A tyrosine sits on one of the target's helices, its ring offering a flat surface for packing and its hydroxyl a partner for hydrogen bonds. Nearby helices mix greasy side chains with lysines and arginines. What should a nanobody bring to such a surface? The target is an Mrr N-terminal domain-containing protein from Desulfovibrio, possibly just one domain of it. Every structure and every effect on binding here comes from a prediction model, and none is measured.

Target sequence: MKIPKFYDLMTPVLRVLENLGGTAPFEIIAEEIVESLEIPKEEACSLYKSCGAGATKIEHNVAYAAKYLCSYGVIEKVEPNVWTLTDKYEPGMVVTHENILDAAKERLMVRSKFGCGV

Starting nanobody: QVQLVETGGGSVQAGDSLTLSCAASERVSDFFALGWYRQVPGKEREPVAALFNIGGSTNYADSVEGRFTISRDNAKNTMYLRMSSLKPEDTAVYYCAAVKNLRDLSGYQYWGQGTQVTVSS

Structure prediction before any mutation:
Amino acid sequence: MKIPKFYDLMTPVLRVLENLGGTAPFEIIAEEIVESLEIPKEEACSLYKSCGAGATKIEHNVAYAAKYLCSYGVIEKVEPNVWTLTDKYEPGMVVTHENILDAAKERLMVRSKFGCGV
Amino acid sequence: QVQLVETGGGSVQAGDSLTLSCAASERVSDFFALGWYRQVPGKEREPVAALFNIGGSTNYADSVEGRFTISRDNAKNTMYLRMSSLKPEDTAVYYCAAVKNLRDLSGYQYWGQGTQVTVSS
């Protein structure tokens, strides 16, 4: 089984956070994703030659998913390595990279009555 | 504190090419989006081009599509606007801009000081 890419992990991150009560450490989020997607242990430990303290391929991809969800505004950090859902989150929400790009275009390709850009 | 500095502006003739640079004090890959705006005195700033970190996607104003190219060099922490087939209508002060995320967003958060581009007939 192939390790999911970050755009396939954005919605799973949201589901895991919701199930954990809305806030969780990154490590717990990554562990729950591996478990919930039934990723074999061998594949979950791949890429960085060690299983354990180093960053695995799945942890790397989950971190990128979290980065883009944060950029979208549906999660935020409350401490180093602790993520929480924001008030932009709606239960059952699906987030794709197309959703993020569409939101960006809508907000960033407009004429400047945006004095708020300061 | 994010600092953005534009260079490369100047005076050219219609049909010429010019490349603007925007040097950033932080890694350009750490922003959600980077962009170029331009402003003619007495008018609002208008978007020219944007580069979105996700997927390297780009977007252009209709008036510059096909003539301008936005790009970045992560090693140099620099964003570029390559302008070709320049027209007198492209005369403006060009600003680079950046934003870290969309949560509180009504627009870009960080702006350069601007660089003048003048295109003569």

Residues are numbered sequentially along each chain, without an antibody numbering scheme. Swaps are always in the binder, and each mutant is made from and compared with the incumbent, the best design so far. The first incumbent is the starting nanobody, which the model cannot place confidently on the target.

## Positions 53 and 103

What comes of Asn53→His + Arg103→Asn, in CDR2 and CDR3? The predicted effect is negative. One swap adds a ring and the other removes a positive charge, but neither design has a reliable pose, so no contact explains the result. The starting design stays.

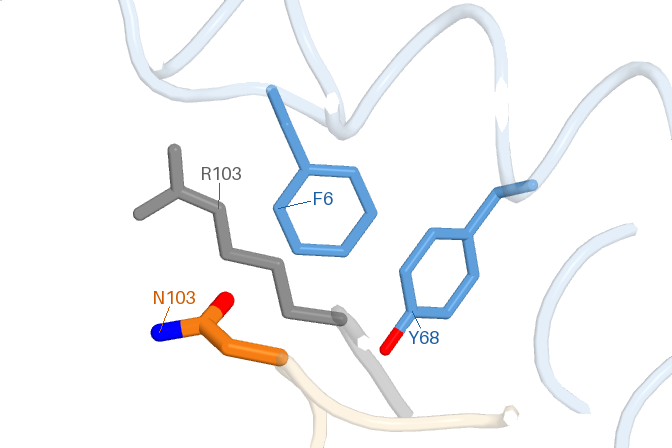
Arg103→Asn near the target's Phe6 and Tyr68, with the old binder laid onto the new pose, the old side chain gray, the new one orange and target residues blue. Each close-up shows one of several predicted models, with close polar atoms joined by dashes; the discussion ignores those that don't recur across predictions.

## Position 57

Does Ser57→Val in CDR2 make a difference? The score is essentially unchanged. A small hydroxyl side chain becomes a branched, greasy one, yet the nanobody's placement remains uncertain. Serine is kept.

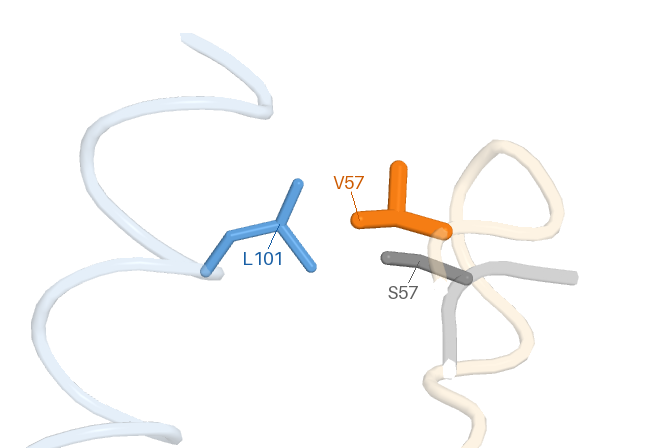
Ser57→Val beside the target's Leu101.

## Position 103

How does Arg103→Met fare alone? It is computed to be unfavorable. Methionine keeps much of arginine's length without its charge or hydrogen-bond donors. Those may matter, though there is no trustworthy pose to show how. Arginine remains.

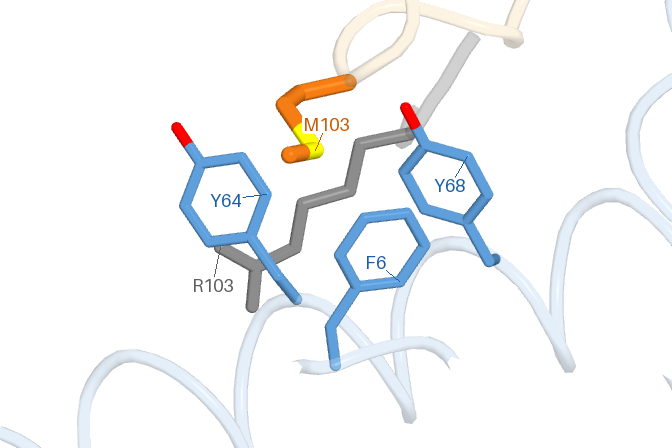
Arg103→Met near the target's Phe6, Tyr64 and Tyr68, with the old binder laid onto the new pose.

## Positions 29, 54 and 106

What about one swap in each CDR, Ser29→Glu + Ile54→Asn + Ser106→Asn? This mutant is inferior by the score. It adds an acid to CDR1, takes a hydrophobic side chain from CDR2 and puts an amide in CDR3. With three changes and no settled pose, we cannot assign the loss, and all three are dropped.

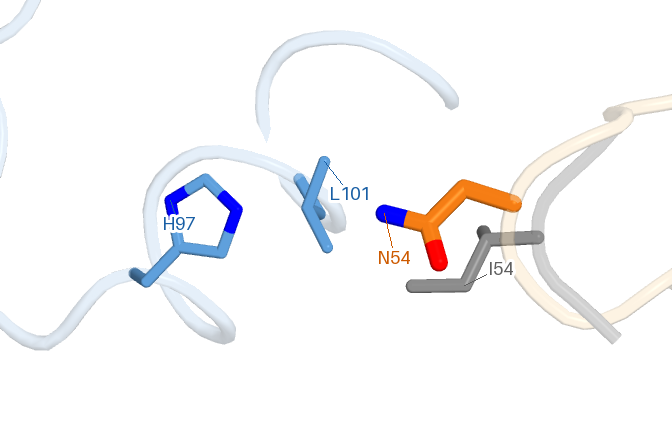
Ile54→Asn near the target's His97 and Leu101, with the old binder laid onto the new pose.

## Position 32

What does Phe32→Thr do in CDR1? The modelled interface deteriorates. Trading a broad aromatic ring for a small polar group may remove useful packing surface, although both designs are too uncertainly placed to say against what. The ring stays.

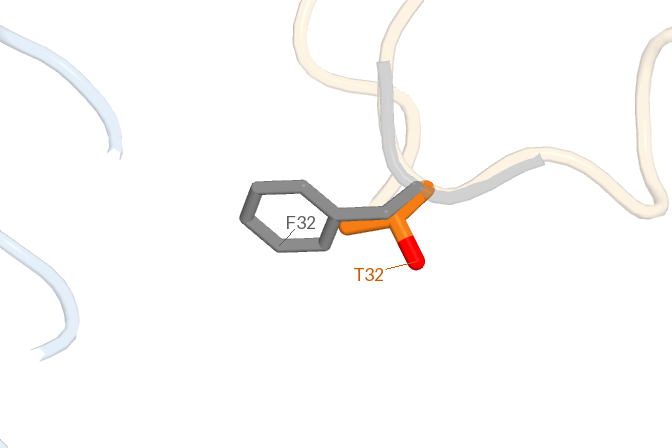
Phe32→Thr, with the old binder laid onto the new pose and no target residue close enough to draw.

## Position 55

What follows from Gly55→Leu in CDR2? The modelled interface improves, and a confident pose appears. Where glycine had no side chain, leucine rests against the target's Phe6, Tyr7 and His97. A greasy group suits these rings and plausibly gives the loop an anchor. This mutant becomes the incumbent.

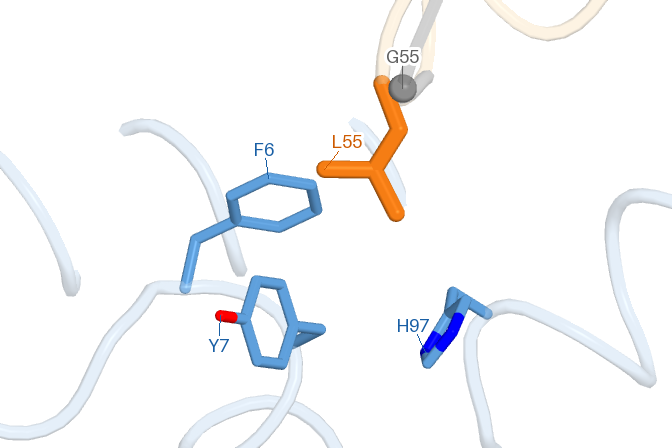
Gly55→Leu with the target's Phe6, Tyr7 and His97.

## Position 107

And Gly107→Ser in CDR3? Its predicted effect is negative. The binder's glycine only grazes the target's Arg107 and Leu108, and serine adds just a glancing touch on the target's Phe114. These contacts explain little, though the loop may need a backbone shape that glycine adopts more easily. Glycine is retained.

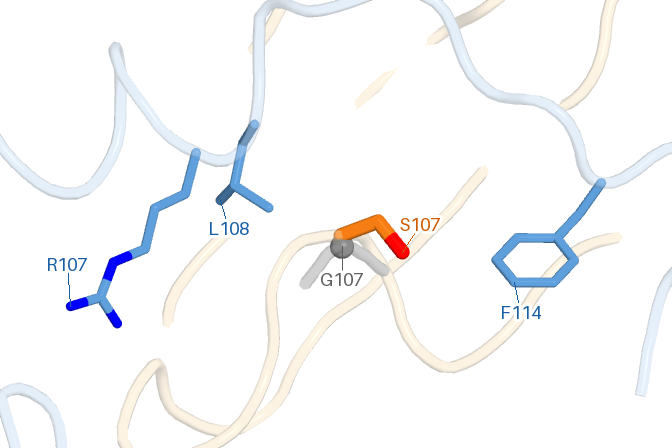
Gly107→Ser with the target's Arg107, Leu108 and Phe114.

## Positions 52 and 102

How do Phe52→Tyr + Leu102→Ile compare with the incumbent? The pair is superior by the score. In CDR2, tyrosine keeps phenylalanine's packing on the target's Leu101 and Ala104 but loses the contact with Lys105.

In CDR3, isoleucine preserves both of leucine's hydrogen bonds, one from backbone to backbone with the target's Ser71 and one from the binder's backbone to the target's Arg107. It still lies on the target's Ala103 and Ala104, and exchanges packing on Arg107 for packing on Tyr72. Branching closer to the backbone may fit this hydrophobic spot better, but neither swap is tested alone. Both are carried forward.

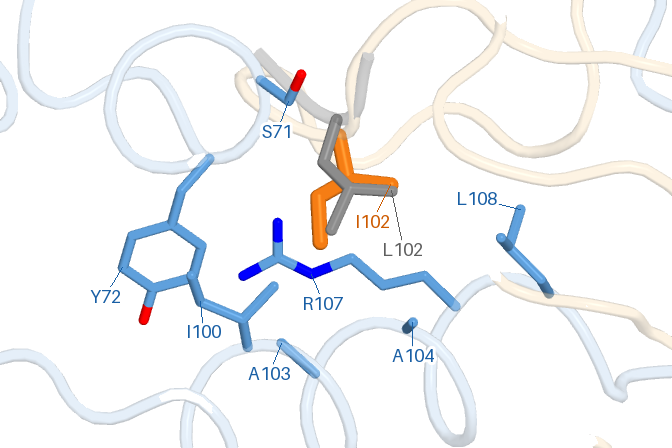
Leu102→Ile among the target's Ser71, Tyr72, Ala103, Ala104 and Arg107.

## Positions 53 and 57

What happens in CDR2 with Asn53→Phe + Ser57→Ile? The predicted effect is strongly negative, and the confident pose is gone. In the incumbent, the backbone of Asn53 hydrogen-bonds to the target's Tyr68, and Ser57 lies against the target's Leu101. Two larger hydrophobic groups may crowd this loop, but we cannot separate their effects. Neither is kept.

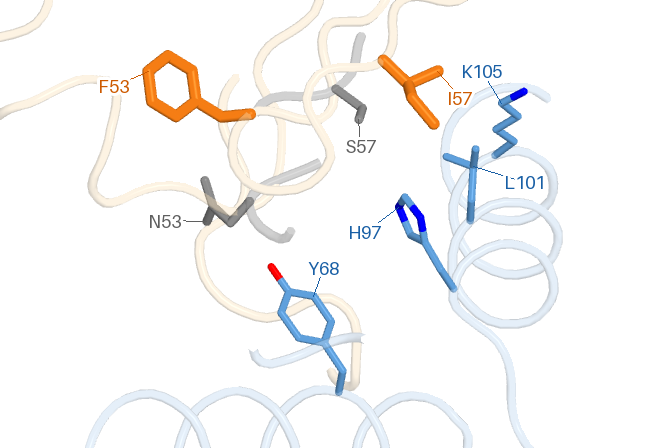
Asn53→Phe + Ser57→Ile with the target's Tyr68, His97, Leu101 and Lys105.

## Position 53

Where does Asn53→Gln lead? It is computed to be favorable. The backbone hydrogen bond to the target's Tyr68 gives way to packing on that same residue. Glutamine keeps the amide and adds one methylene, which may provide the reach to lie against the tyrosine while staying polar at the tip. The gain comes even though the binder's Leu55 loses the target's Tyr7 and His97, keeping only Phe6. Gln53 joins the incumbent.

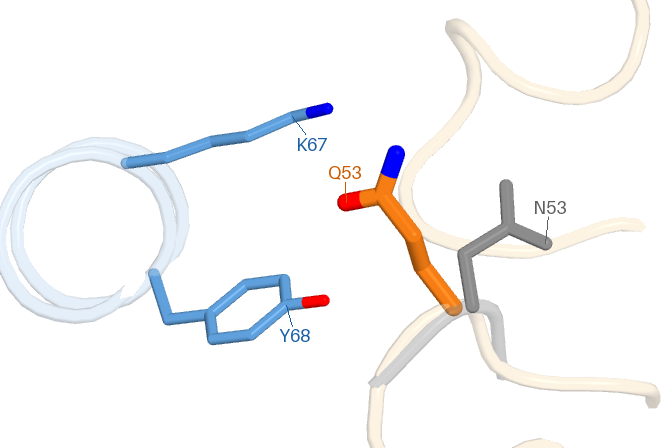
Asn53→Gln beside the target's Lys67 and Tyr68.

## Positions 99 and 103

What of Val99→Thr + Arg103→Lys, both in CDR3? The modelled interface deteriorates sharply, leaving no dependable pose. The incumbent's Val99 packs against the target's Leu108, while its Arg103 touches the target's Gly73 and Thr86 and forms a salt bridge with Glu76. Threonine is valine's size but more polar, and lysine keeps the charge with a shorter reach and fewer hydrogen-bonding options. Either could disturb these contacts, and the incumbent stands.

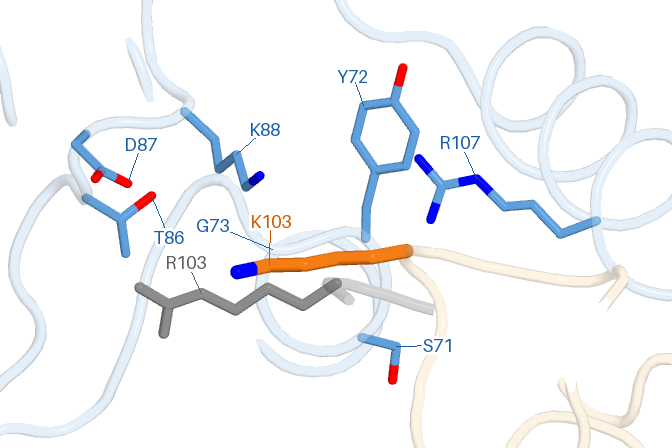
Arg103→Lys near the target's Gly73, Thr86 and Lys88, with the mutant laid onto the earlier pose.

## Position 57

How does Ser57→Ile do by itself? It is inferior by the score. Isoleucine meets the target's Leu101 just as serine does, but contacts shift elsewhere. The binder's Phe32 gains the target's Tyr68, its Leu55 regains His97, and its Arg103 gains a backbone-to-backbone hydrogen bond with Ser71. Meanwhile the binder's Gln53 loses the target's Tyr68, its Ile54 loses Ile100, and its Arg103 loses the salt bridge with Glu76.

The extra bulk seems to nudge the docked nanobody into a poorer fit. The earlier, neutral valine result came without a reliable pose and says little about the room available here. Serine stays.

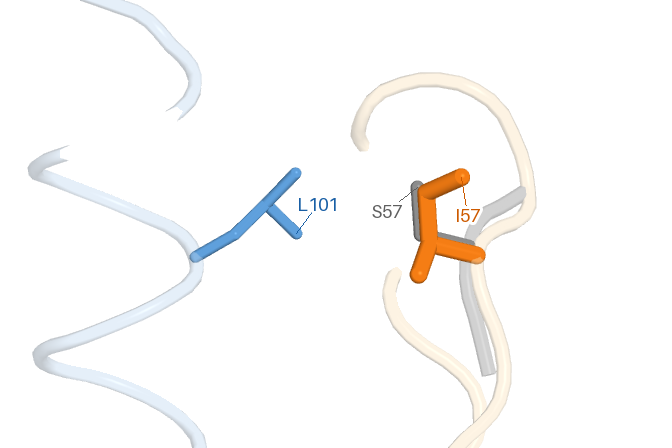
Ser57→Ile against the target's Leu101.

## Positions 56, 99 and 103

What is the outcome of Gly56→Asp + Val99→Thr + Arg103→Lys? The combination is computed to be highly unfavorable. The incumbent's Gly56, in CDR2, has no lasting contact with the target, and the mutant cannot be placed with confidence. The two CDR3 swaps already lose the pose on their own, so we learn only that an acid at 56 does not restore it. Nothing is carried forward.

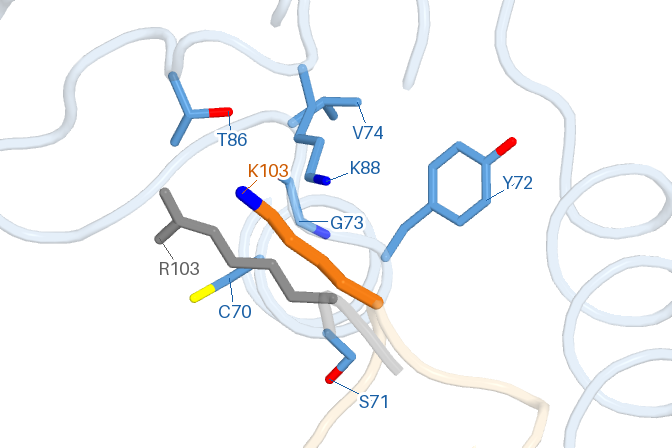
Arg103→Lys near the target's Ser71, Gly73, Thr86 and Lys88, with the mutant laid onto the earlier pose.

## Positions 99, 103 and 106

And what of Val99→Thr + Arg103→Lys + Ser106→Asp, all in CDR3? The predicted effect is positive. Threonine holds valine's contact with the target's Leu108. Lysine keeps the target's Gly73, gives up Thr86 and the Glu76 salt bridge, and makes a hydrogen bond from its own backbone to the target's Lys88.

The binder's Asp106 is all that separates this mutant from the pair that lost the pose, so in this setting it makes the difference. Yet, like the serine before it, it has no steady target contact. It might shape the loop or complement the target's basic residues from a distance, but the contacts do not tell us. All three swaps enter the incumbent.

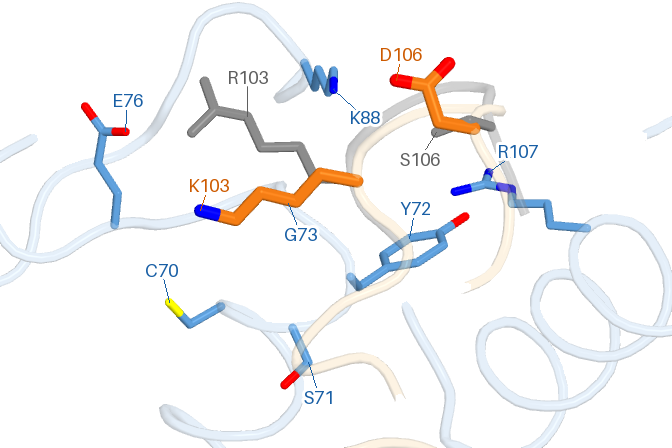
Arg103→Lys + Ser106→Asp with the target's Gly73, Glu76, Lys88 and Arg107.

## Positions 32 and 53

What do we get from Phe32→Tyr + Gln53→Leu? A mutant far inferior by the score, with no reliable pose. The incumbent's Phe32 sits on the target's Ser71, Ile100 and Ala104, and its Gln53 on the target's Tyr68. The added hydroxyl may lack room in that largely nonpolar spot, or leucine may be a poor substitute for the flexible amide. The pair cannot tell us which, and both swaps are discarded.

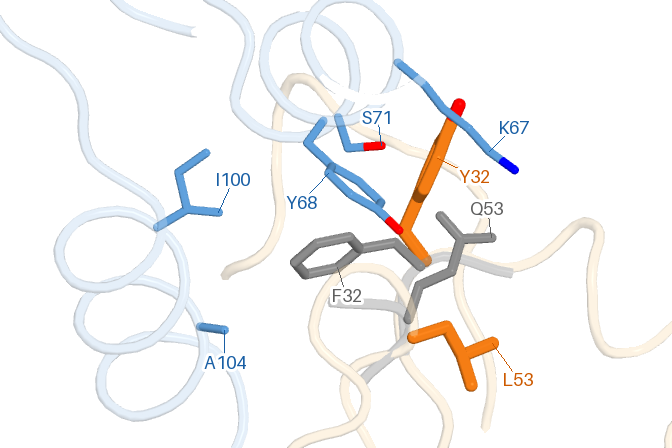
Phe32→Tyr + Gln53→Leu near the target's Tyr68, Ser71, Ile100 and Ala104, with the mutant laid onto the earlier pose.

## Position 32

What does Phe32→Ser do alone? The modelled interface deteriorates severely, and the placement becomes uncertain. Serine is probably too small to span the target's Ser71, Ile100 and Ala104 as the ring does. Together with the threonine and tyrosine mutants, this suggests a spot suited to a large side chain with no polar group. Phenylalanine remains.

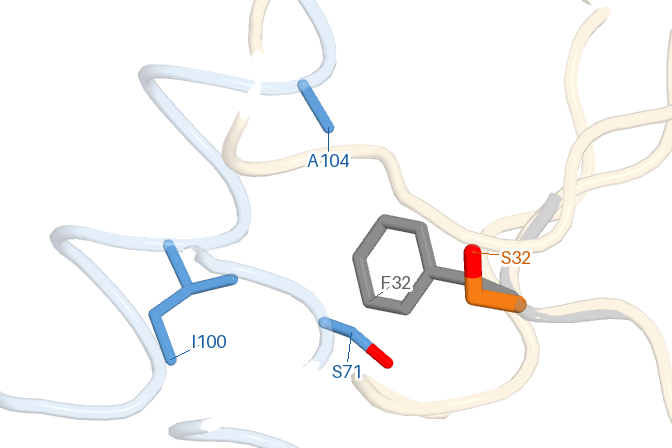
Phe32→Ser near the target's Ser71, Ile100 and Ala104, with the mutant laid onto the earlier pose.

## Position 108

What is the effect of Tyr108→Gly in CDR3? It is computed to be very unfavorable, and the pose is lost. The binder's tyrosine packs on the target's Leu108. Glycine removes that cover and frees the backbone, so both packing and loop shape may suffer. The incumbent holds.

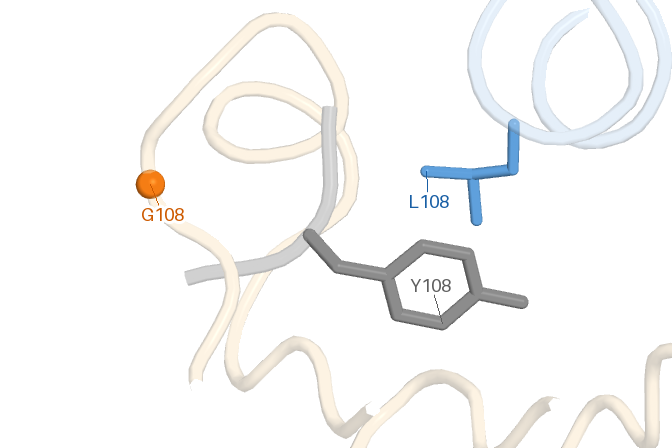
Tyr108→Gly beside the target's Leu108, with the mutant laid onto the earlier pose.

## What the target wants

The best design carries Phe52→Tyr + Asn53→Gln + Gly55→Leu + Val99→Thr + Leu102→Ile + Arg103→Lys + Ser106→Asp. It is far superior to the start by the score, with a confidently predicted interface.

Final nanobody: QVQLVETGGGSVQAGDSLTLSCAASERVSDFFALGWYRQVPGKEREPVAALYQILGSTNYADSVEGRFTISRDNAKNTMYLRMSSLKPEDTAVYYCAATKNIKDLDGYQYWGQGTQVTVSS

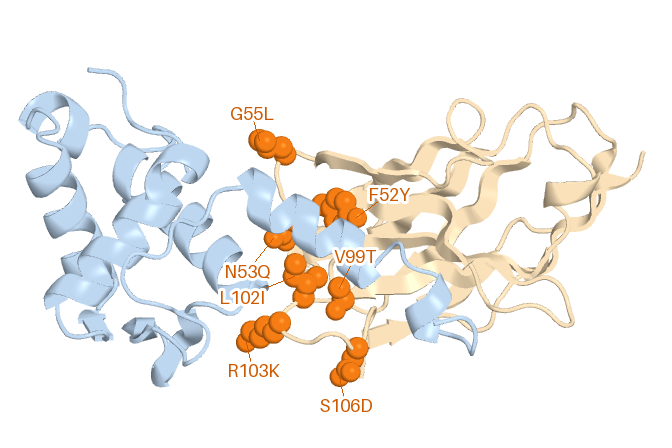
The whole final complex, with the target pale blue, the binder pale orange and side chains that differ from the start as orange spheres.

The predictions favor hydrophobic cover for the target's helices. In CDR1, that means Phe32 over the target's Ile100 and Ala104. In CDR2, it means a ring at 52 on the target's Leu101 and Ala104, a leucine at 55 on Phe6, and Ile54 reaching Phe6, Tyr68, His97, Ile100 and Leu101. Alongside these, the model prefers glutamine at 53 against the target's Tyr68 and a small serine at 57.

In CDR3, the favored design places Ile102 against the target's Tyr72, Ala103, Ala104 and Leu108, with its backbone bonded to Ser71 and Arg107. The binder's Tyr108 and Thr99 also cover the target's Leu108. Position 103 stays basic, and Thr99 with Lys103 is favored only when Asp106 accompanies them. The framework contributes too, though no swap tests it: its Tyr37 hydrogen-bonds to the backbone of the target's Leu108, and its Glu44, Glu46 and Pro47 lie against the target's Arg111.

The predictions argue against shrinking the binder's rings at 32 and 108, putting isoleucine at 57, or giving Gly107 even a serine side chain. Histidine, phenylalanine and leucine at 53 also merit caution, although each is tested only alongside another swap.